The target was a DUF5062 domain-containing protein from Vibrionales, possibly just one domain of it: MSKTAKLRNEDKLVKKALEIGGKMAKMQGFDLPDSPQPLRVKAIYLFLVDAKQIAPLPESKLDGANIKHRLALWIHKALPDNDPLK

The starting binder was an antibody Fv: VH: EVQLVQSGAEVKKPGESLKISCKGSGYHPLFLYAGWVRQMPGKGLEWMGDINYDNSSTTYSEKFKVQVTISADKSISTAYLQWSSLKASDTAMYYCARDDRYKDSRVRGLLDYWGQGTLVTVSS VL: DIVMTQTPLSLSVTPGQPASISCRSSQSLLDSKGYNDLHWYLQKPGQSPQLLIYKAKYRFSGVPDRFSGSGSGTDFTLKISRVEAEDVGVYYCSQTLETPVTFGQGTKVEIK

Co-folded model of the target and the binder:
């Protein structure tokens, strides 16, 4: 939807979410795929849903852009208030 | 929540065909892979095989390869287990389960969420 | 095929006491990343199996911390620190290192 506004720094927030989500998954015994990038993004999304860190997207909205936005929202909330990405 | 709902119990005669189903539900894609497990009356668990929904690629346990067909319909998040000609020895409980391989592709057959089971009774 | 052997096949436990179940594989389950591809399931009476422990030691979501897994290579143990009535059922180990996926024969846990 063109009305779904991206966060400021959303692309960098996505990178951070993949970094932190990947570390969390590894601590829980999951060696997530490193490539291709769309597969890694989806794997981290699914891990975070199963870990109760994020709510799942509706099937009608389950695409790459919406997954990235959900990850960006998640990490934005989790980062300290003084983080440069906020 | 992730949920797998299987079709109801079946009472069949030898020689009849059967197709049982396993529908996933929830807000995100249930799985790209589903596995099937047989439990004969009073016995343990036997892995039958799995399917990749995206390309319908299947892997079978050699024991079951010629006995059943595993298939899926991605559009309705449903996996199937099918016999062309049932035998009395097919009497068992059949479970489907989510094969959580998407988060770790090196682990095949880790079954994290299971359906309620479908009891198939084949009697002469 | 990798053969999974459980001992004991049956276990009768006084409530509140610990329980221990052994699983032995016919070959090492240690994978190239250092994980043991050994998992534990519980099938309560009249229910589907449920995942308890994966990769030898990680508790699945919602599993109480009285359940713990240990071991490496070919020898693995599931421990229940204090058995409760809801823990009765058949416990299965499973390996996912190689296809076909195989299960142990099961360990039935009962309350005395």
């Amino acid at each position: 939807m063109s009305k779904t506004a991206k966060l400021r720094n959303e692309d960098k927030l996505v990178k951070k979410a993949l970094e932190i989500g990947g570390k969390m998954a590894k601590m829980q015994g999951f060696d997530l795929p490193d490539s291709p990038q769309p597969l890694r993004v989806k794997a981290i999304y699914l891990f975070l849903v199963d870990a109760k860190q994020i709510a799942p997207l509706p099937e009608s909205k389950l695409d790459g852009a919406n997954i990235k936005h959900r990850l960006a929202l998640w990490i934005h909330k989790a980062l300290p208030d003084n983080d440069p990405l906020k | 929540e992730v949920q797998l709902v299987q079709s109801g119990a079946e009472v069949k005669k030898p020689g009849e065909s059967l197709k049982i189903s396993c529908k996933g539900s929830g807000y995100h894609p249930l799985f790209l892979y589903a596995g099937w497990v047989r439990q004969m009356p009073g016995k343990g668990l036997e892995w039958m095989g799995d399917i990749n929904y995206d390309n319908s690629s299947t892997t079978y346990s050699e024991k079951f390869k010629v006995q059943v067909t595993i298939s899926a319909d991605k559009s309705i998040s449903t996996a199937y287990l099918q016999w062309s000609s049932l035998k009395a020895s097919d009497t068992a409980m059949y479970y489907c389960a989510r094969d959580d391989r998407y988060k770790d592709s090196r682990v095949r057959g880790l079954l994290d969420y299971w359906g309620q089971g479908t009891l198939v009774t084949v009697s002469s | 095929d990798i053969v999974m052997t459980q001992t004991p096949l049956s276990l009768s436990v006084t409530p509140g006491q610990p329980a221990s179940i052994s699983c032995r594989s016919s070959q090492s389950l240690l994978d190239s990343k250092g994980y043991n591809d050994l998992h534990w399931y519980l099938q309560k009476p009249g229910q589907s199996p449920q995942l308890l422990i994966y990769k030898a030691k990680y508790r699945f979501s919602g599993v109480p911390d009285r359940f713990s897994g240990s071991g490496s290579g070919t020898d693995f143990t599931l421990k229940i620190s204090r058995v409760e009535a809801e823990d009765v059922g058949v416990y299965y180990c499973s390996q996912t290192l190689e296809t076909p996926v195989t299960f142990g024969q099961g360990t039935k846990v009962e309350i005395k």

The site combined a loop, G29 to P33, with a helical face bearing L46, F47 and the acidic D50, and extended to P56, E59 and L62. Target residues have no prefix here, while binder residues carry H: or L: for the heavy or light chain, each numbered sequentially. All the structures and binding effects you will meet were computed, and none was tested experimentally.

## Variant 1

We begin with H:R106D+L:Y35W+L:Y58F. H:R106 had formed a salt bridge with D31, L:Y35 had touched G29, and L:Y58 had touched Q28 and G29. Computed binding went down from the start, and no reliable pose emerged. Placing an acid near D31 may have caused repulsion.

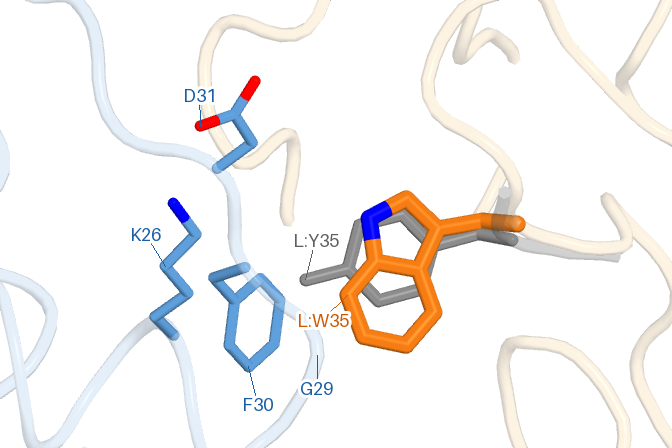
L:Y35W is overlaid on the earlier pose near G29 and D31, with the old side chain gray, the new one orange and target residues blue. Here and below, any dashes link polar atoms that lie close in one sampled model; the discussion ignores those that don't recur across predictions.

## Variant 2

H:Y27N+L:Y35H+L:Y58A replaced tyrosines that had rested against P56, Q28 and G29. This variant underperformed the start in silico and could not be placed with confidence. The smaller side chains probably covered less of the target.

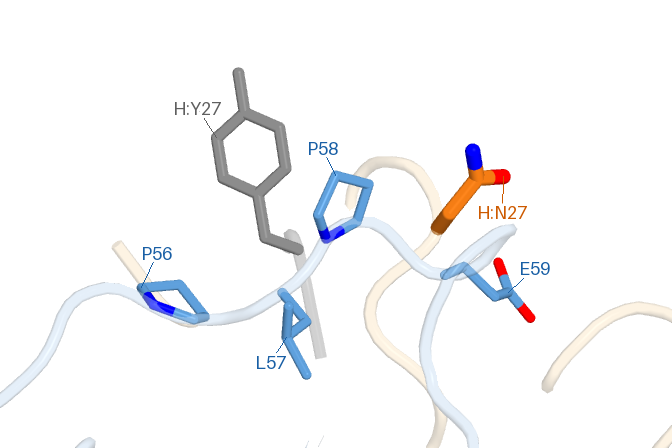
H:Y27N is laid onto the earlier pose beside P56 and E59.

## Variant 3

Next came H:Y27V+H:K103H+L:K55H. H:Y27 had touched P56, H:K103 had crossed F30, L46 and F47 to pair with D50, and L:K55 had hydrogen-bonded to the G29 backbone. Computed binding fell, leaving the pose uncertain. Histidine, shorter and mostly neutral, may have stood in poorly for lysine.

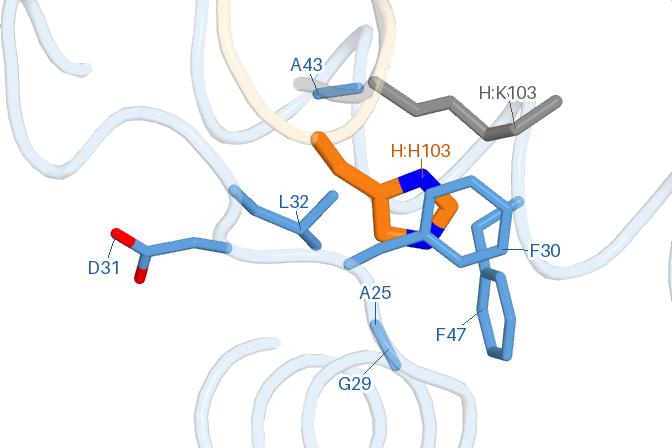
H:K103H appears on the earlier pose near F30 and F47.

## Variant 4

In H:F31Y+H:L32F+L:Y35R, neither heavy-chain residue had held a steady contact, while L:Y35 had leaned on G29. The variant outperformed the start in silico and became the current lead.

H:Y31 now lay against K42, L46 and L62, and H:F32 against L46. L:R35 kept the G29 contact and added a salt bridge to D31, while H:H28 gained a hydrogen bond to Y45. In exchange, L:K33 lost its bridge to D31, L:K55 its bond to G29, and H:K103 its contact with L46. Wider helix coverage and the new charge pair plausibly outweighed those losses, though no single swap could take the credit.

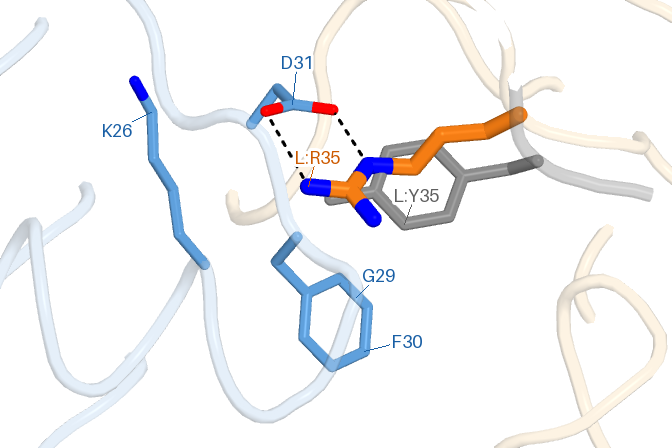
L:Y35R is shown with K26, G29, F30 and D31.

## Variant 5

On that new background, H:Y27D+H:R98K+H:Y102F altered the ring against V49 and P56, a salt bridge to D50, and a ring on L46. Computed binding dropped sharply, with no dependable pose. One suspect was the aspartate, a charged replacement for a ring on nonpolar surface.

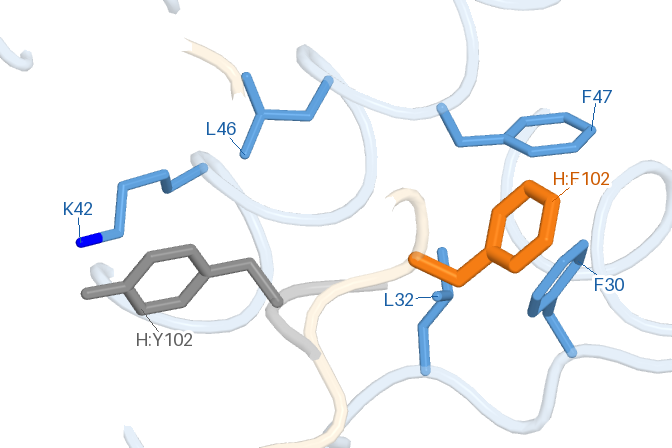
H:Y102F is overlaid on the earlier pose near L46 and F47.

## Variant 6

Now consider H:Y31F+H:K103Y+H:D104P. H:Y31 had touched K42, L46 and L62, H:K103 had met F30, F47 and D50, and H:D104 had grazed F30 to L32. In silico, the variant fell far short of the current lead, and its placement was unresolved. Losing the H:Y31 hydroxyl or constraining the loop with proline might have contributed.

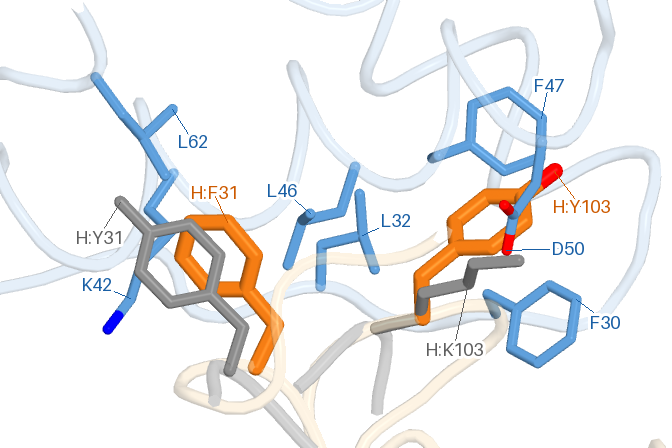
H:K103Y+H:Y31F is laid onto the earlier pose among F30, K42, L46 and D50.

## Variant 7

H:Y27F+H:H28R+L:Y58L changed the tyrosines at V49/P56 and Q28/G29, along with the histidine hydrogen-bonded to Y45 and E59. Computed binding went down steeply, and no convincing pose remained. Arginine may have been too long to reproduce the histidine's bonds.

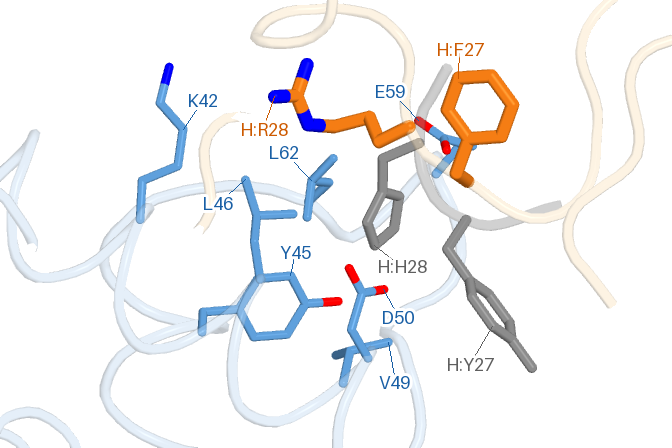
H:H28R+H:Y27F appears on the earlier pose near Y45, V49 and E59.

## Variant 8

With H:Y31F+H:K103Y+L:Y58F, the affected contacts were K42/L46/L62, F30/F47/D50 and Q28/G29, respectively. The combination underperformed badly in silico and yielded no trustworthy pose. It removed two hydroxyls and a salt bridge, so lost polar interactions were a possible cause in this background.

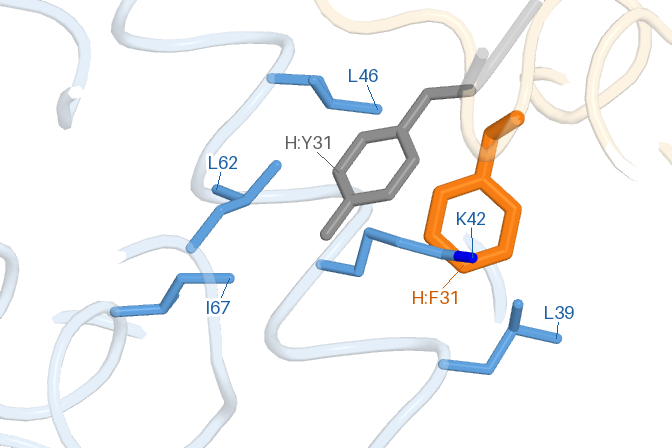
H:Y31F is overlaid on the earlier pose beside K42, L46 and L62.

## Variant 9

H:Y31L+L:Y54W+L:Y58F replaced three tyrosines. The first had met K42, L46 and L62, the second had touched F30 and hydrogen-bonded to the Q28 backbone, and the third had covered Q28 and G29. A large fall in computed binding followed, without a settled pose. Perhaps the replacements could not match tyrosine's combination of shape and hydroxyl.

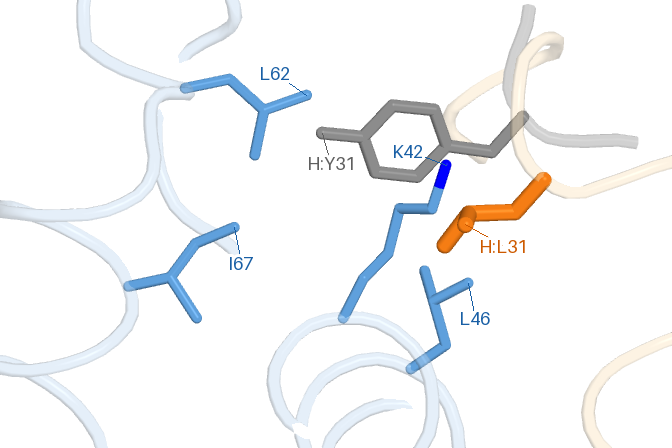
H:Y31L is laid onto the earlier pose near K42, L46 and L62.

## Variant 10

In H:F32W+H:S105Y+H:R106N, only H:F32 had held a steady contact, with L46. Computed binding went far down, and the pose was indeterminate. Tryptophan may have crowded the helix, but the contacts offered no clear explanation.

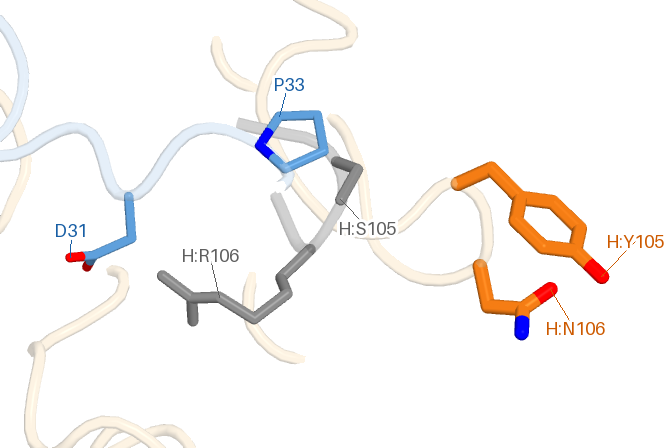
H:S105Y+H:R106N appears on the earlier pose near D31 and P33.

## Variant 11

Then came H:D100R+H:K103Y+H:L110D. H:D100 had sat near the like-charged D50, H:K103 had paired with D50 while touching F30 and F47, and H:L110 had rested on F30. Computed binding went up greatly, making this the current lead.

H:R100 now lay against F30, H:Y103 reached P33 and L39, and H:D110 only brushed F30. Hydrogen bonds formed from H:Y27 to D50 and from L:K55 to the G29 backbone. H:Y102 also sat more extensively between the target's loop and helix.

Recall that H:K103Y had appeared in two losing variants, both alongside H:Y31F, so the tyrosine was no guarantee of improvement. Here, relieving repulsion near D50 may have made the lysine dispensable, although the three swaps were never separated.

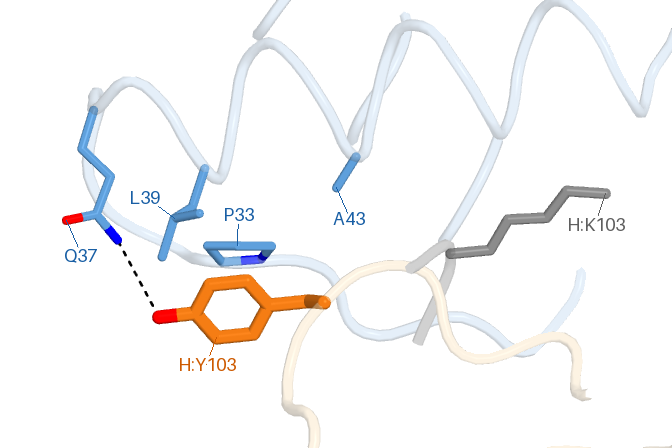
H:K103Y is shown near P33 and L39, with the old binder laid onto the new pose.

## Variant 12

H:Y27H+H:H28M+H:Y102W replaced both tyrosines hydrogen-bonded to D50 and the histidine bonded to Y45 and E59. It underperformed the current lead by a wide margin in silico.

The pose shifted. H:H27 kept only P56, H:M28 made no lasting contact, and H:W102 reached the D31 backbone. H:R100 took over the D50 salt bridge from H:R98, while H:Y31 left K42 and L62. The new contacts apparently could not repay the disrupted hydrogen bonds.

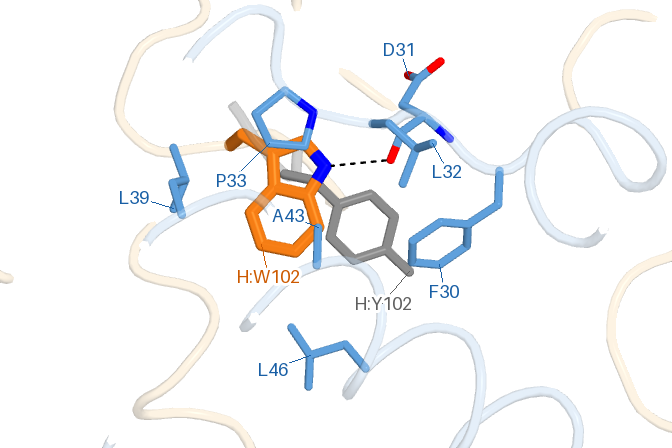
H:Y102W is shown among F30, D31, P33 and L46, with the old binder laid onto the new pose.

## Variant 13

Before H:D110W+L:K33V+L:R35H, H:D110 had skimmed F30, L:K33 had touched D31, and L:R35 had paired with D31 and bonded to the K26 backbone. Computed binding fell heavily.

H:W110 settled against F30, but L:V33 scarcely reached D31, and L:H35 offered it a hydrogen bond in place of a salt bridge. The binder's L:D31 now lay near the target's D31, and H:Y27 and H:Y102 lost their bonds to D50. Stripping positive charge from around D31 probably contributed.

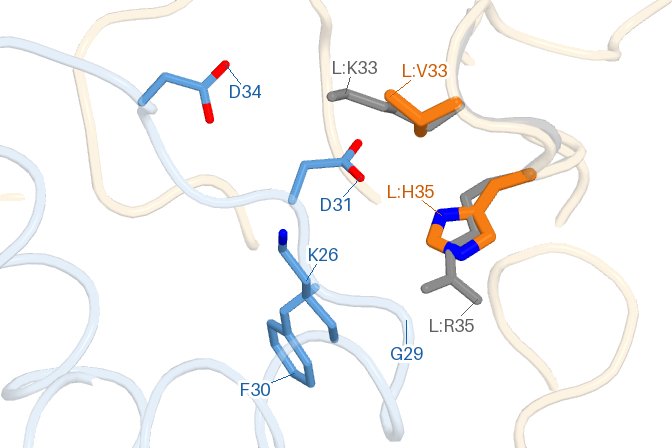
L:R35H+L:K33V is shown beside K26, G29 and D31.

## Variant 14

For H:Y27W+H:R100H+L:S61D, the old tyrosine had contacted V49, D50 and P56, the arginine F30, and the serine nothing consistently. The variant strongly underperformed in silico.

H:H100 still touched F30, but neither H:W27 nor L:D61 engaged the target. The pose moved, and H:H28 lost its hydrogen bonds to E59. Tryptophan may have been too bulky for the tyrosine's place.

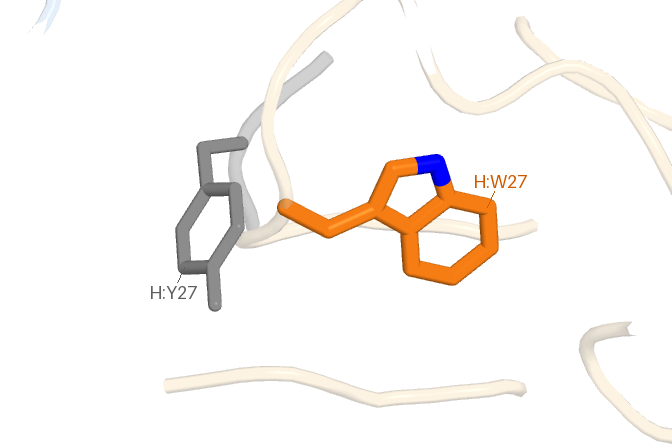
H:Y27W is shown with the old binder laid onto the new pose and no target residue close enough to draw.

## Variant 15

H:Y27R+H:Y102F+L:K33E changed both tyrosines bonded to D50 and the lysine against D31. Down went computed binding, by a large amount, with no credible pose. Lost hydroxyls at D50 and an acid facing D31 were both plausible causes.

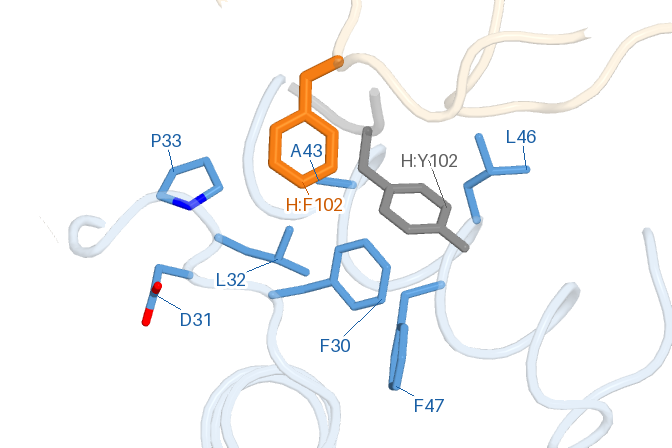
H:Y102F is overlaid on the earlier pose among F30, L32, L46 and F47.

## Variant 16

H:Y27K+L:K33E+L:R35T replaced the ring on V49, D50 and P56, together with both basic residues at D31. In silico it performed far below the current lead and could not be reliably positioned. Reversing the charge beside D31 likely compounded the loss of the ring.

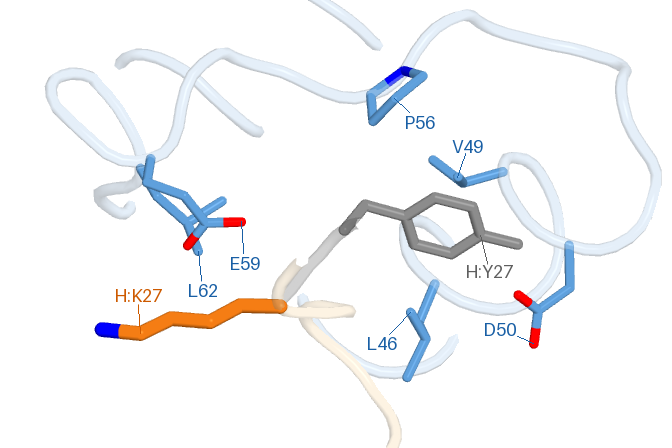
H:Y27K appears on the earlier pose near V49, D50 and P56.

## The design and its lessons

The overall best was variant 11, carrying H:F31Y+H:L32F+H:D100R+H:K103Y+H:L110D+L:Y35R. Its computed binding was far above that of the start, and its interface was predicted with moderate confidence.

Its sequence was: VH: EVQLVQSGAEVKKPGESLKISCKGSGYHPLYFYAGWVRQMPGKGLEWMGDINYDNSSTTYSEKFKVQVTISADKSISTAYLQWSSLKASDTAMYYCARDRRYYDSRVRGDLDYWGQGTLVTVSS VL: DIVMTQTPLSLSVTPGQPASISCRSSQSLLDSKGRNDLHWYLQKPGQSPQLLIYKAKYRFSGVPDRFSGSGSGTDFTLKISRVEAEDVGVYYCSQTLETPVTFGQGTKVEIK

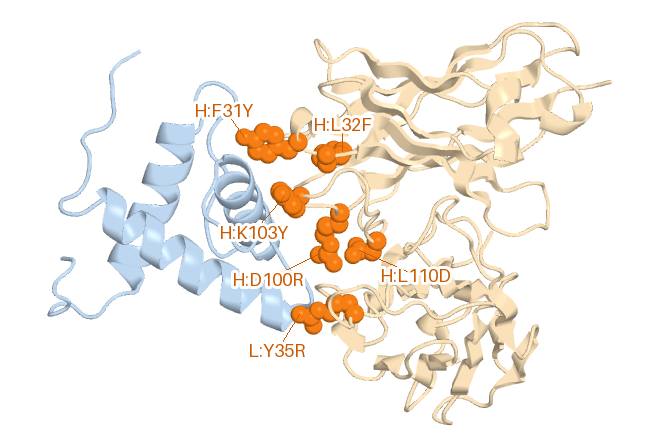
The whole complex shows the target in pale blue, the binder in pale orange, and side chains changed from the start as orange spheres.

So what did this target want? Because swaps always came in groups, our answer for each position remains an inference.

The predictions favored tyrosines on the target's nonpolar surfaces: H:Y27 at V49 and P56, H:Y31 at L46 and L62, H:Y102 between F30 and the helix, and H:Y103 at P33 and L39. They also favored partners for its acids. D50 took a salt bridge from H:R98 and hydrogen bonds from H:Y27 and H:Y102, E59 took the compact H:H28, and D31 took the basic L:R35, with L:K33 alongside. L:Y54, L:K55 and L:Y58 lined Q28 to F30.

The predictions disfavored combinations that replaced H:Y27, H:H28, H:Y31 or H:Y102, even with similar residues, or that put acids beside D31. Near D50 they tolerated H:D112, but preferred the design in which H:D100 had become arginine.